Student: The target is an Imm33 immunity protein domain from Enterovibrio, or a protein containing one, and the binder is a nanobody. The site combines hydrophobic and aromatic strand residues with helices and loops bearing acidic side chains.

Target sequence: MTQHTELNGNSSHSPILLGYVIVNKKLIDDGKSIGYFYRETPDSSEDSGWRFFTGEETQEFVDNAENFVLYSASKLAALHPAILPFLGLNAPVELEWYEDDYVLVEEA

Starting nanobody: QVQLQESGGGLVQAGGSLRLSCVASGRTFGLLVVVWFRQAPGKERKFVAAILGDTTEYAESVKGRFTISRDNAKNTVHLQMNSLKPEDTAVYYCHSVSYSDRRPYWGKGTQVTVSS

The predicted pose of the binder on its target:
Amino acid sequence: MTQHTELNGNSSHSPILLGYVIVNKKLIDDGKSIGYFYRETPDSSEDSGWRFFTGEETQEFVDNAENFVLYSASKLAALHPAILPFLGLNAPVELEWYEDDYVLVEEA
Amino acid sequence: QVQLQESGGGLVQAGGSLRLSCVASGRTFGLLVVVWFRQAPGKERKFVAAILGDTTEYAESVKGRFTISRDNAKNTVHLQMNSLKPEDTAVYYCHSVSYSDRRPYWGKGTQVTVSS
Repeated sequence: MTQHTELNGNSSHSPILLGYVIVNKKLIDDGKSIGYFYRETPDSSEDSGWRFFTGEETQEFVDNAENFVLYSASKLAALHPAILPFLGLNAPVELEWYEDDYVLVEEA
Repeated sequence: QVQLQESGGGLVQAGGSLRLSCVASGRTFGLLVVVWFRQAPGKERKFVAAILGDTTEYAESVKGRFTISRDNAKNTVHLQMNSLKPEDTAVYYCHSVSYSDRRPYWGKGTQVTVSS
């Protein structure tokens, strides 16, 4: 395997083949950690169904569209690599940070 | 609950422009993501554009010609469609999903017909 990367237009890895994610801006701009994320069934392939949160948002914060953005799944995973093992899970699925890892939220 | 109503469709010559509007009404928390889809006769529904906050996404076939925008004061999303082509002919649907209730909302659709 050559370690010489194609740093031209192909130096990046193949993009994660997911549609956009919905993410709290603070997870991108402010260095906040992802504390909670879930996947719902999307209405199109352009939407991955994944939604990402700090886990500390108030209802008022969540209800304000200006606090959230559409974002690339691959870019988000580059910023927050710990989510990578979970991105392939089928909806519905829900995860929260507990102690030192993400755990599935059980639906009784 | 939320109700969505599209307007602005019609018949237009190729190269022309139309501006679609989607007005959300009713009480809801978290009606945040708005997506335009279109469906041509006998075809599957296709993504056109989405807006959330100050971010947008576009289907490759409409980049540079269509612009999605949001007027939060009027709870309205617009789709400005320029340089229209016959292949843009479709029923255009406004769609939204609320984070709070995780429930999709659809408009009735508005017909856009582009003649050559």

How should I read the comparisons?

Tutor: Every structure and binding effect here is a prediction, with no measurement behind it. Each variant is compared with the incumbent, the best design so far. Numbering is sequential along each chain and follows no antibody scheme.

Student: What does L32E do in CDR1?

Tutor: It underperforms in silico. The binder's Leu32 has no consistent target contact, yet with glutamate the complex cannot be modelled confidently. A negative charge may be unwelcome near the target's Asp63.

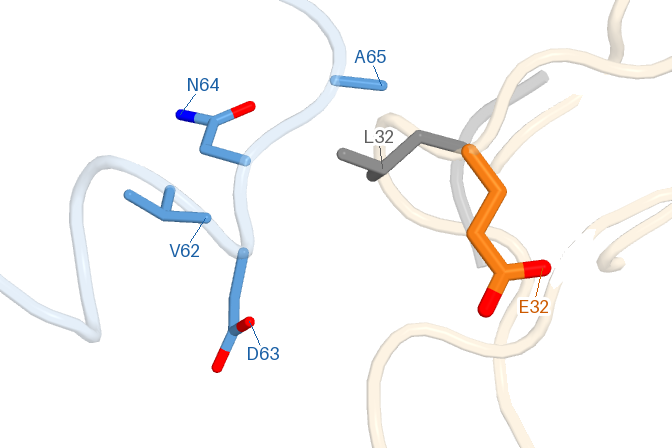
L32E overlaid on the incumbent's pose, with the old side chain gray, the new one orange and target residues Val62 to Ala65 blue. Each close-up shows one of several predicted models, with close polar atoms joined by dashes; the text counts only contacts that most of the models share.

Student: And L52K, in CDR2?

Tutor: Predicted binding is reduced. The binder's Leu52 nestles against the target's Ile22, Phe68, Val69 and Leu70, and the lysine variant has no reliable placement. Burying a charge among those hydrophobic groups is probably costly.

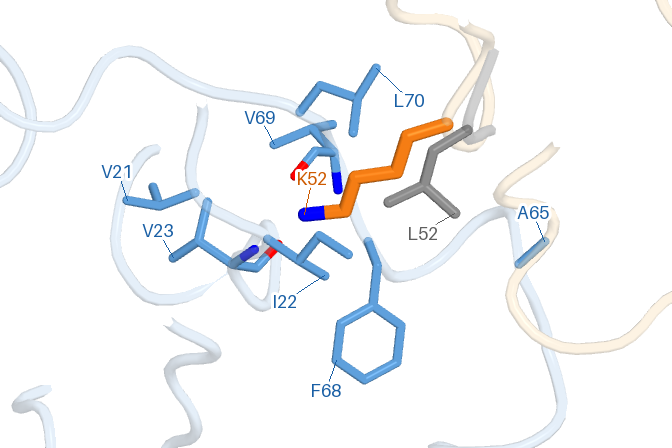
L52K overlaid on the incumbent's pose, near target Ile22, Phe68, Val69 and Leu70.

Student: What about Y99K, in CDR3?

Tutor: This variant underperforms in silico. The binder's Tyr99 rests against the target's Val62 and Phe68, a nonpolar surface that presumably suits a charged lysine poorly. The variant's binding arrangement is uncertain.

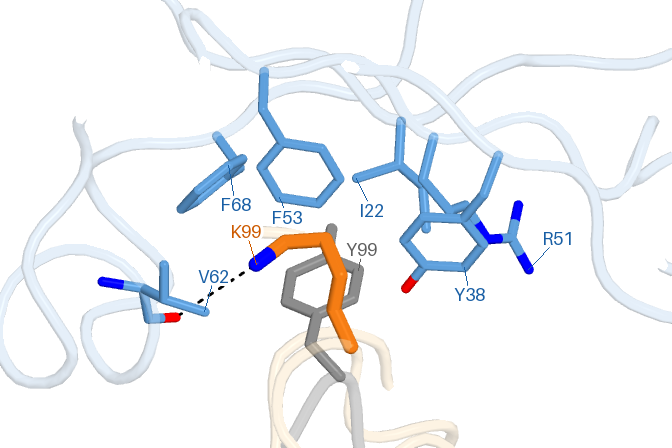
Y99K with target residues including Val62 and Phe68.

Student: How does T55I fare in CDR2?

Tutor: It reduces predicted binding. The binder's Thr55 touches the target's Val69 and hydrogen-bonds to the backbone of its Leu70. Isoleucine is similarly branched but lacks the hydroxyl, which may explain why no dependable pose emerges.

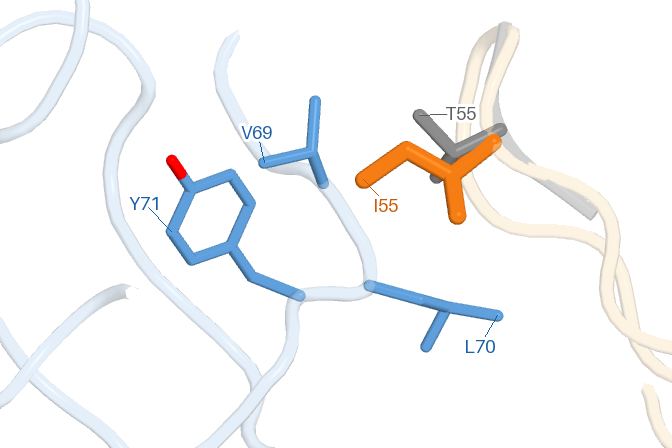
T55I overlaid on the incumbent's pose, beside target Val69, Leu70 and Tyr71.

Student: And E57I, in the same loop?

Tutor: Predicted binding is essentially unchanged, so the starting design stays. Isoleucine lies against the target's Tyr20 and Leu70 just as glutamate does, suggesting that this contact needs no charge. Elsewhere, the binder's Tyr99 trades target Phe68 for Tyr38.

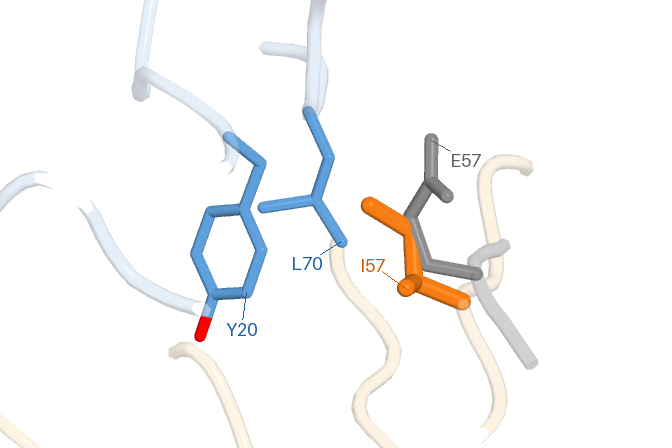
E57I beside target Tyr20 and Leu70.

Student: What happens with L52N?

Tutor: It underperforms in silico. Asparagine is close to leucine in size, but its polar amide seems a poor match for the target's hydrophobic patch around Ile22 and Phe68. No trustworthy pose is found.

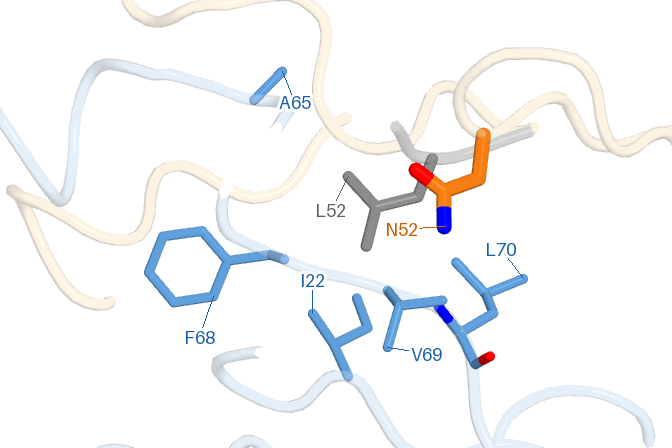
L52N among target Ile22, Ala65, Phe68, Val69 and Leu70.

Student: What does P104K do in CDR3?

Tutor: Predicted binding is greatly improved, and this variant becomes the incumbent. The binder's Pro104 only grazes the target's Asp43. Lysine lies along that residue, forms a salt bridge with it and hydrogen-bonds to the backbone of target Thr41. A long, positive side chain appears to suit this acidic loop, enough to outweigh a lost salt bridge between binder Asp54 and target Lys25.

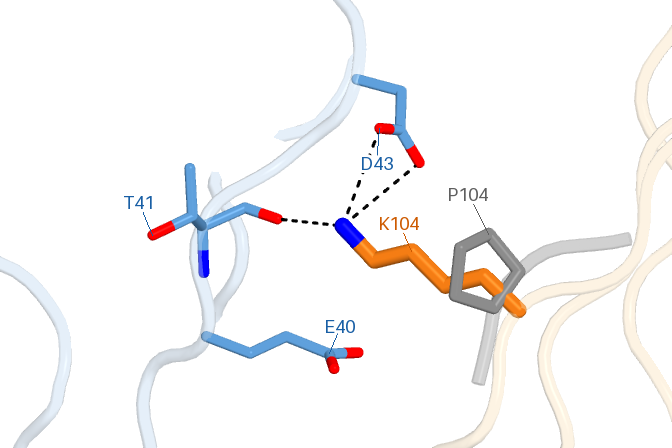
P104K beside target Glu40, Thr41 and Asp43.

Student: With Lys104 carried forward, what about L52F?

Tutor: It underperforms in silico by a wide margin. In the incumbent, Leu52 fits against the target's Ile22, Ala65, Phe68, Val69 and Leu70. Phenylalanine is also hydrophobic, but its rigid ring is probably too bulky, and the variant cannot be placed with confidence.

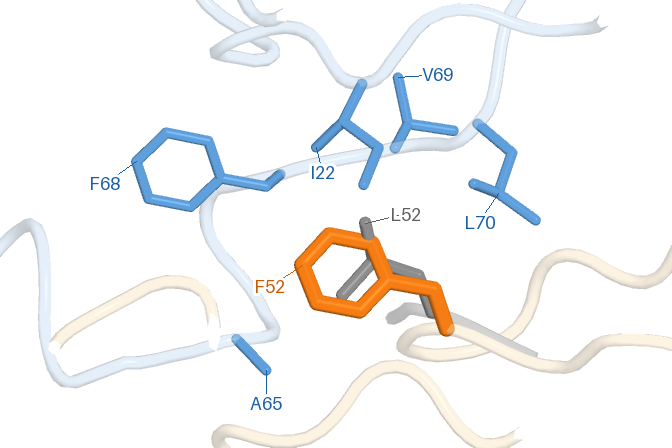
L52F among target Ile22, Ala65, Phe68, Val69 and Leu70.

Student: And T55L?

Tutor: Predicted binding is sharply reduced, with no reliable pose. Like isoleucine, leucine offers a greasy surface but no side-chain hydrogen bond to the backbone of the target's Leu70.

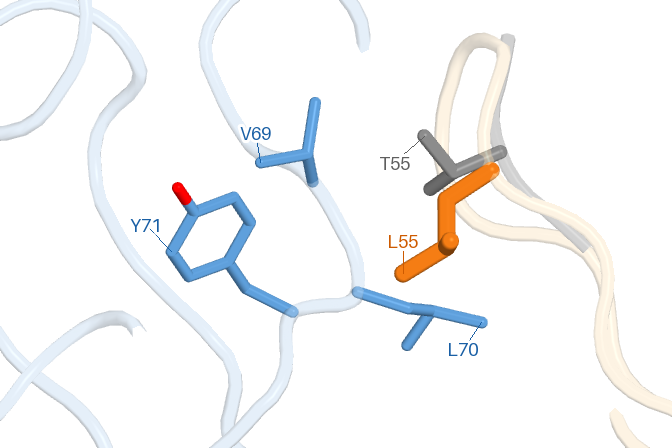
T55L overlaid on the incumbent's pose, beside target Val69, Leu70 and Tyr71.

Student: How about S100N, in CDR3?

Tutor: It leaves predicted binding about the same, so serine stays. The binder's Ser100 hydrogen-bonds to target Asp63, and asparagine keeps that bond while also reaching target Gln59. An added hydrogen bond may gain little when it merely replaces one to water.

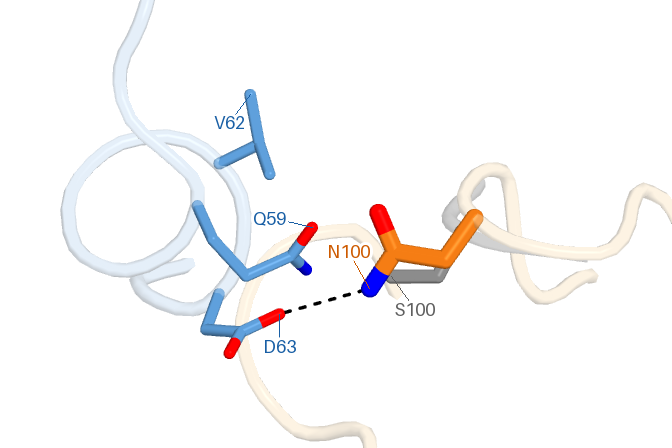
S100N near target Gln59, Val62 and Asp63.

Student: What comes of T55F?

Tutor: The variant underperforms heavily in silico, and its pose is uncertain. A large ring replaces the binder's small threonine beside target Val69 and Leu70. Isoleucine, leucine and phenylalanine all add bulk and remove the hydroxyl, so either effect could be responsible.

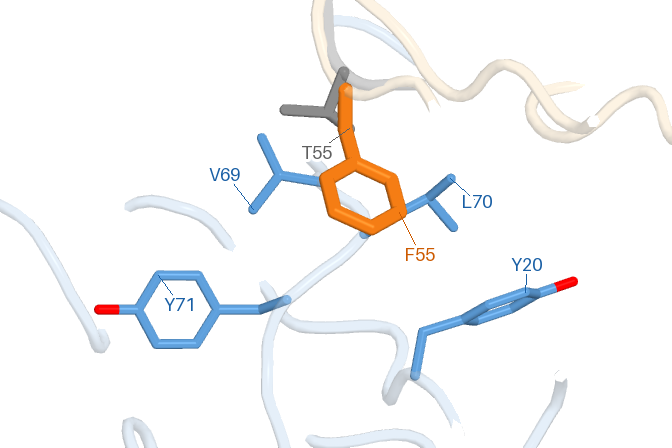
T55F overlaid on the incumbent's pose, near target Tyr20, Val69, Leu70 and Tyr71.

Student: And Y99L?

Tutor: It outperforms the incumbent in silico and takes its place. Just before this change, the binder's Tyr99 contacts only target Ile22, whereas leucine meets Ile22, Arg51 and Phe68. A compact nonpolar side chain seems to settle here better than either tyrosine's ring or lysine's charge.

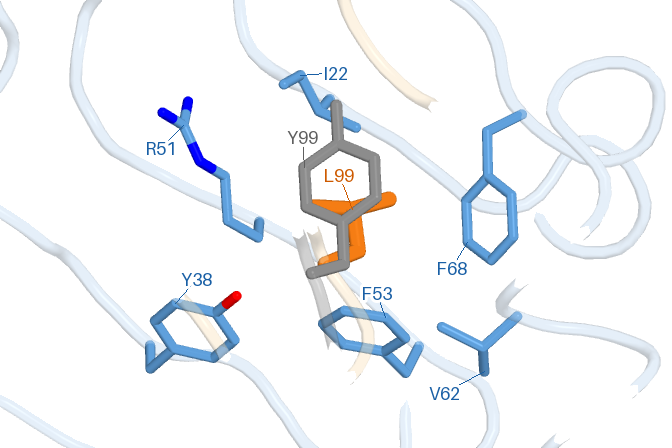
Y99L with target residues including Ile22, Arg51 and Phe68.

Student: What about R102S, also in CDR3?

Tutor: Predicted binding is reduced. The binder's Arg102 hydrogen-bonds to the target's Tyr36, leans on its Tyr38 and forms a salt bridge with its Glu94. Serine merely brushes target Tyr38 and Glu40, apparently lacking the reach and charge. Binder Thr55 also loses its packing against target Leu70, as does binder Trp106 against target Asp43.

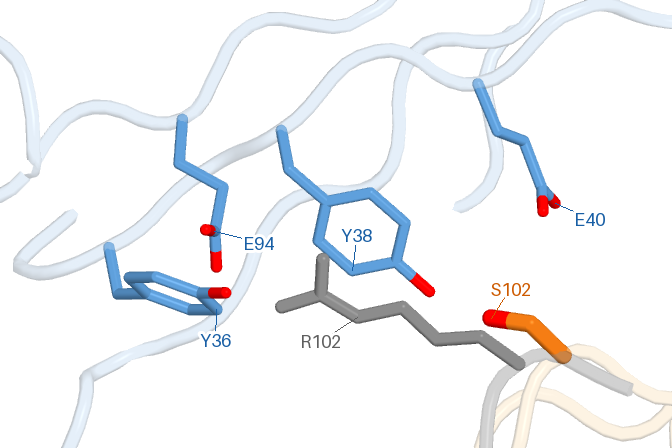
R102S near target Tyr36, Tyr38, Glu40 and Glu94.

Student: How does K104S compare?

Tutor: It underperforms in silico, so lysine stays. Serine makes no lasting contact, giving up the bonds to the target's Thr41 and Asp43. This suggests that the earlier gain depends on lysine itself, beyond any benefit of removing proline.

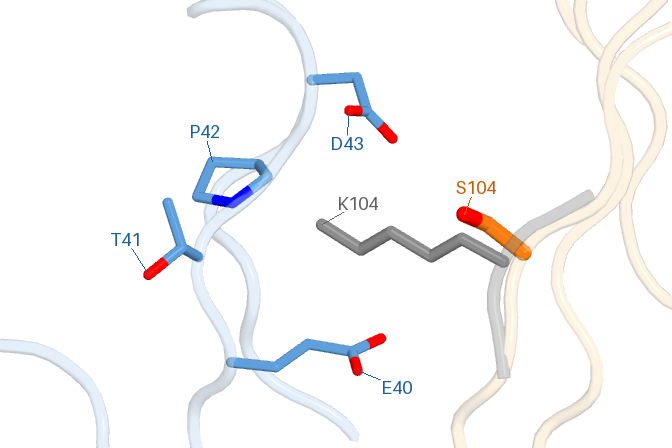
K104S beside target Glu40, Thr41, Pro42 and Asp43.

Student: What does L52V do?

Tutor: Predicted binding is improved, and the change is kept. Valine no longer touches target Ala65 but retains Ile22, Phe68, Val69 and Leu70. The binder's Gly53 gains a backbone-to-backbone hydrogen bond with that alanine, while binder Glu57 loses contact with target Leu70. The shorter hydrophobic side chain may let the loop sit closer.

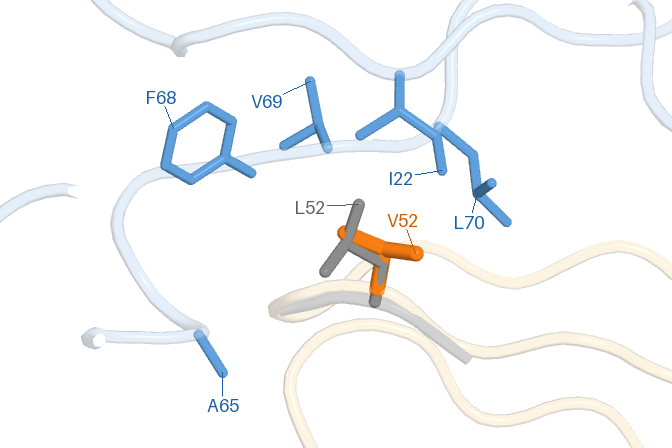
L52V among target Ile22, Ala65, Phe68, Val69 and Leu70.

Student: And V52F from there?

Tutor: That greatly reduces predicted binding. Valine's fit against the target's Ile22 and Phe68 to Leu70 gives way to an uncertain pose, again suggesting too little room for a ring.

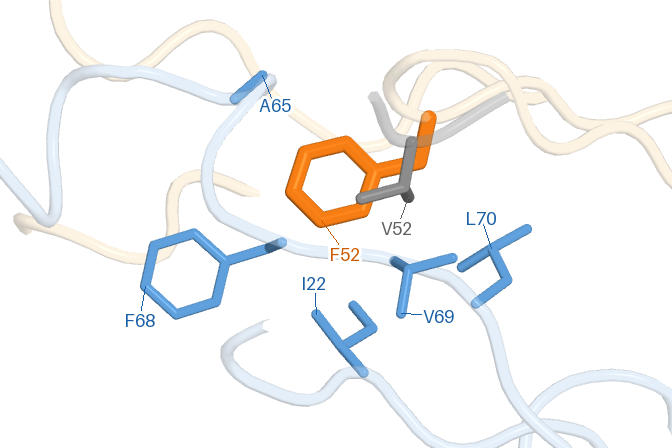
V52F among target Ile22, Ala65, Phe68, Val69 and Leu70.

Student: Back in CDR1, what about L32V?

Tutor: It outperforms in silico and becomes the incumbent. By now the binder's Leu32 touches target Asp63, Asn64 and Ala65, and valine exchanges Asn64 for Phe68. Binder Gly53 gains a backbone-to-backbone hydrogen bond with target Phe68, and the binder's framework Arg70 meets target Ala65. A small, uncharged side chain plausibly allows snugger seating.

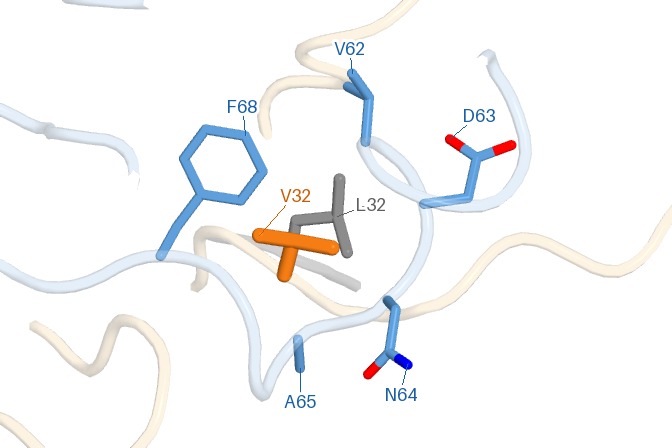
L32V near target Asp63, Asn64, Ala65 and Phe68.

Student: How does E57L fare?

Tutor: Predicted binding is reduced. The binder's Glu57 touches target Tyr20. Leucine keeps that contact and adds target Glu46, but binder Phe47 loses target Tyr20 and Ser44. Since isoleucine is tolerated in the starting design, leucine's shape may be disturbing its neighbour, with the lost charge mattering less.

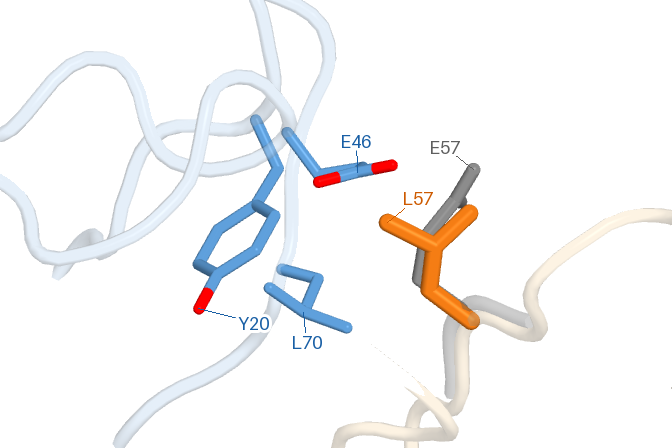
E57L near target Tyr20, Glu46 and Leu70.

Student: And D54E, in CDR2?

Tutor: Predicted binding is effectively unchanged, and the incumbent stays. The binder's Asp54 only skims target Lys25 and Val69, and glutamate finds no regular partner, so little seems at stake.

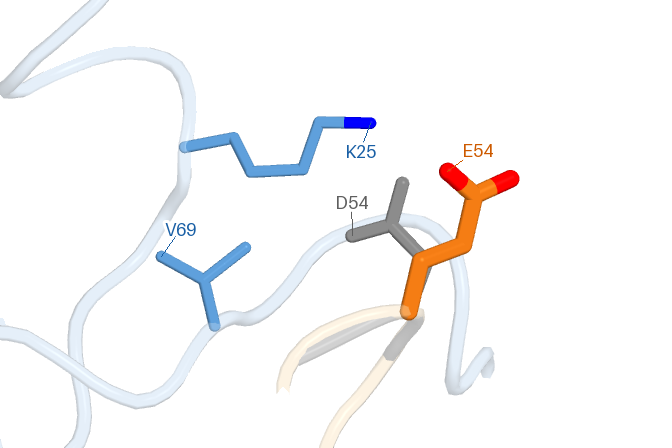
D54E near target Lys25 and Val69.

Student: Which design comes out best overall?

Tutor: The one carrying L32V+L52V+Y99L+P104K. It far outperforms the start in silico, and its interface is modelled with confidence.

Final nanobody: QVQLQESGGGLVQAGGSLRLSCVASGRTFGLVVVVWFRQAPGKERKFVAAIVGDTTEYAESVKGRFTISRDNAKNTVHLQMNSLKPEDTAVYYCHSVSLSDRRKYWGKGTQVTVSS

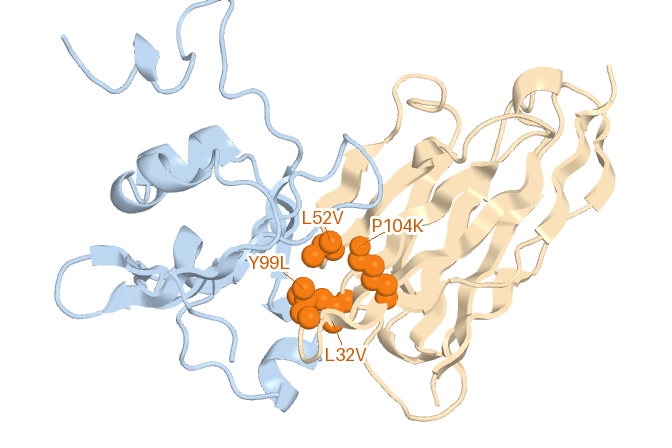
The whole final complex, with the target pale blue, the binder pale orange and the side chains that differ from the start as orange spheres.

Student: So what does this target want from a binder?

Tutor: The predictions favor compact aliphatic side chains around the target's Ile22 and Phe68: valine at binder positions 32 and 52, and leucine at 99. They also favor long, positive side chains facing acidic partners, with binder Arg102 reaching target Glu94 and binder Lys104 reaching target Asp43. Binder Thr55 is worth keeping for its small size and its bond to the backbone of target Leu70. The binder's framework aromatics Phe37, Phe47 and Trp106 add packing, though no variant tests them.

On the binder, the predictions disfavor charge, polarity or a ring at 52, larger hydrophobic residues at 55, glutamate at 32, lysine at 99, leucine at 57 and serine at 102 or 104. Conservative changes at 54 and 100 make little predicted difference.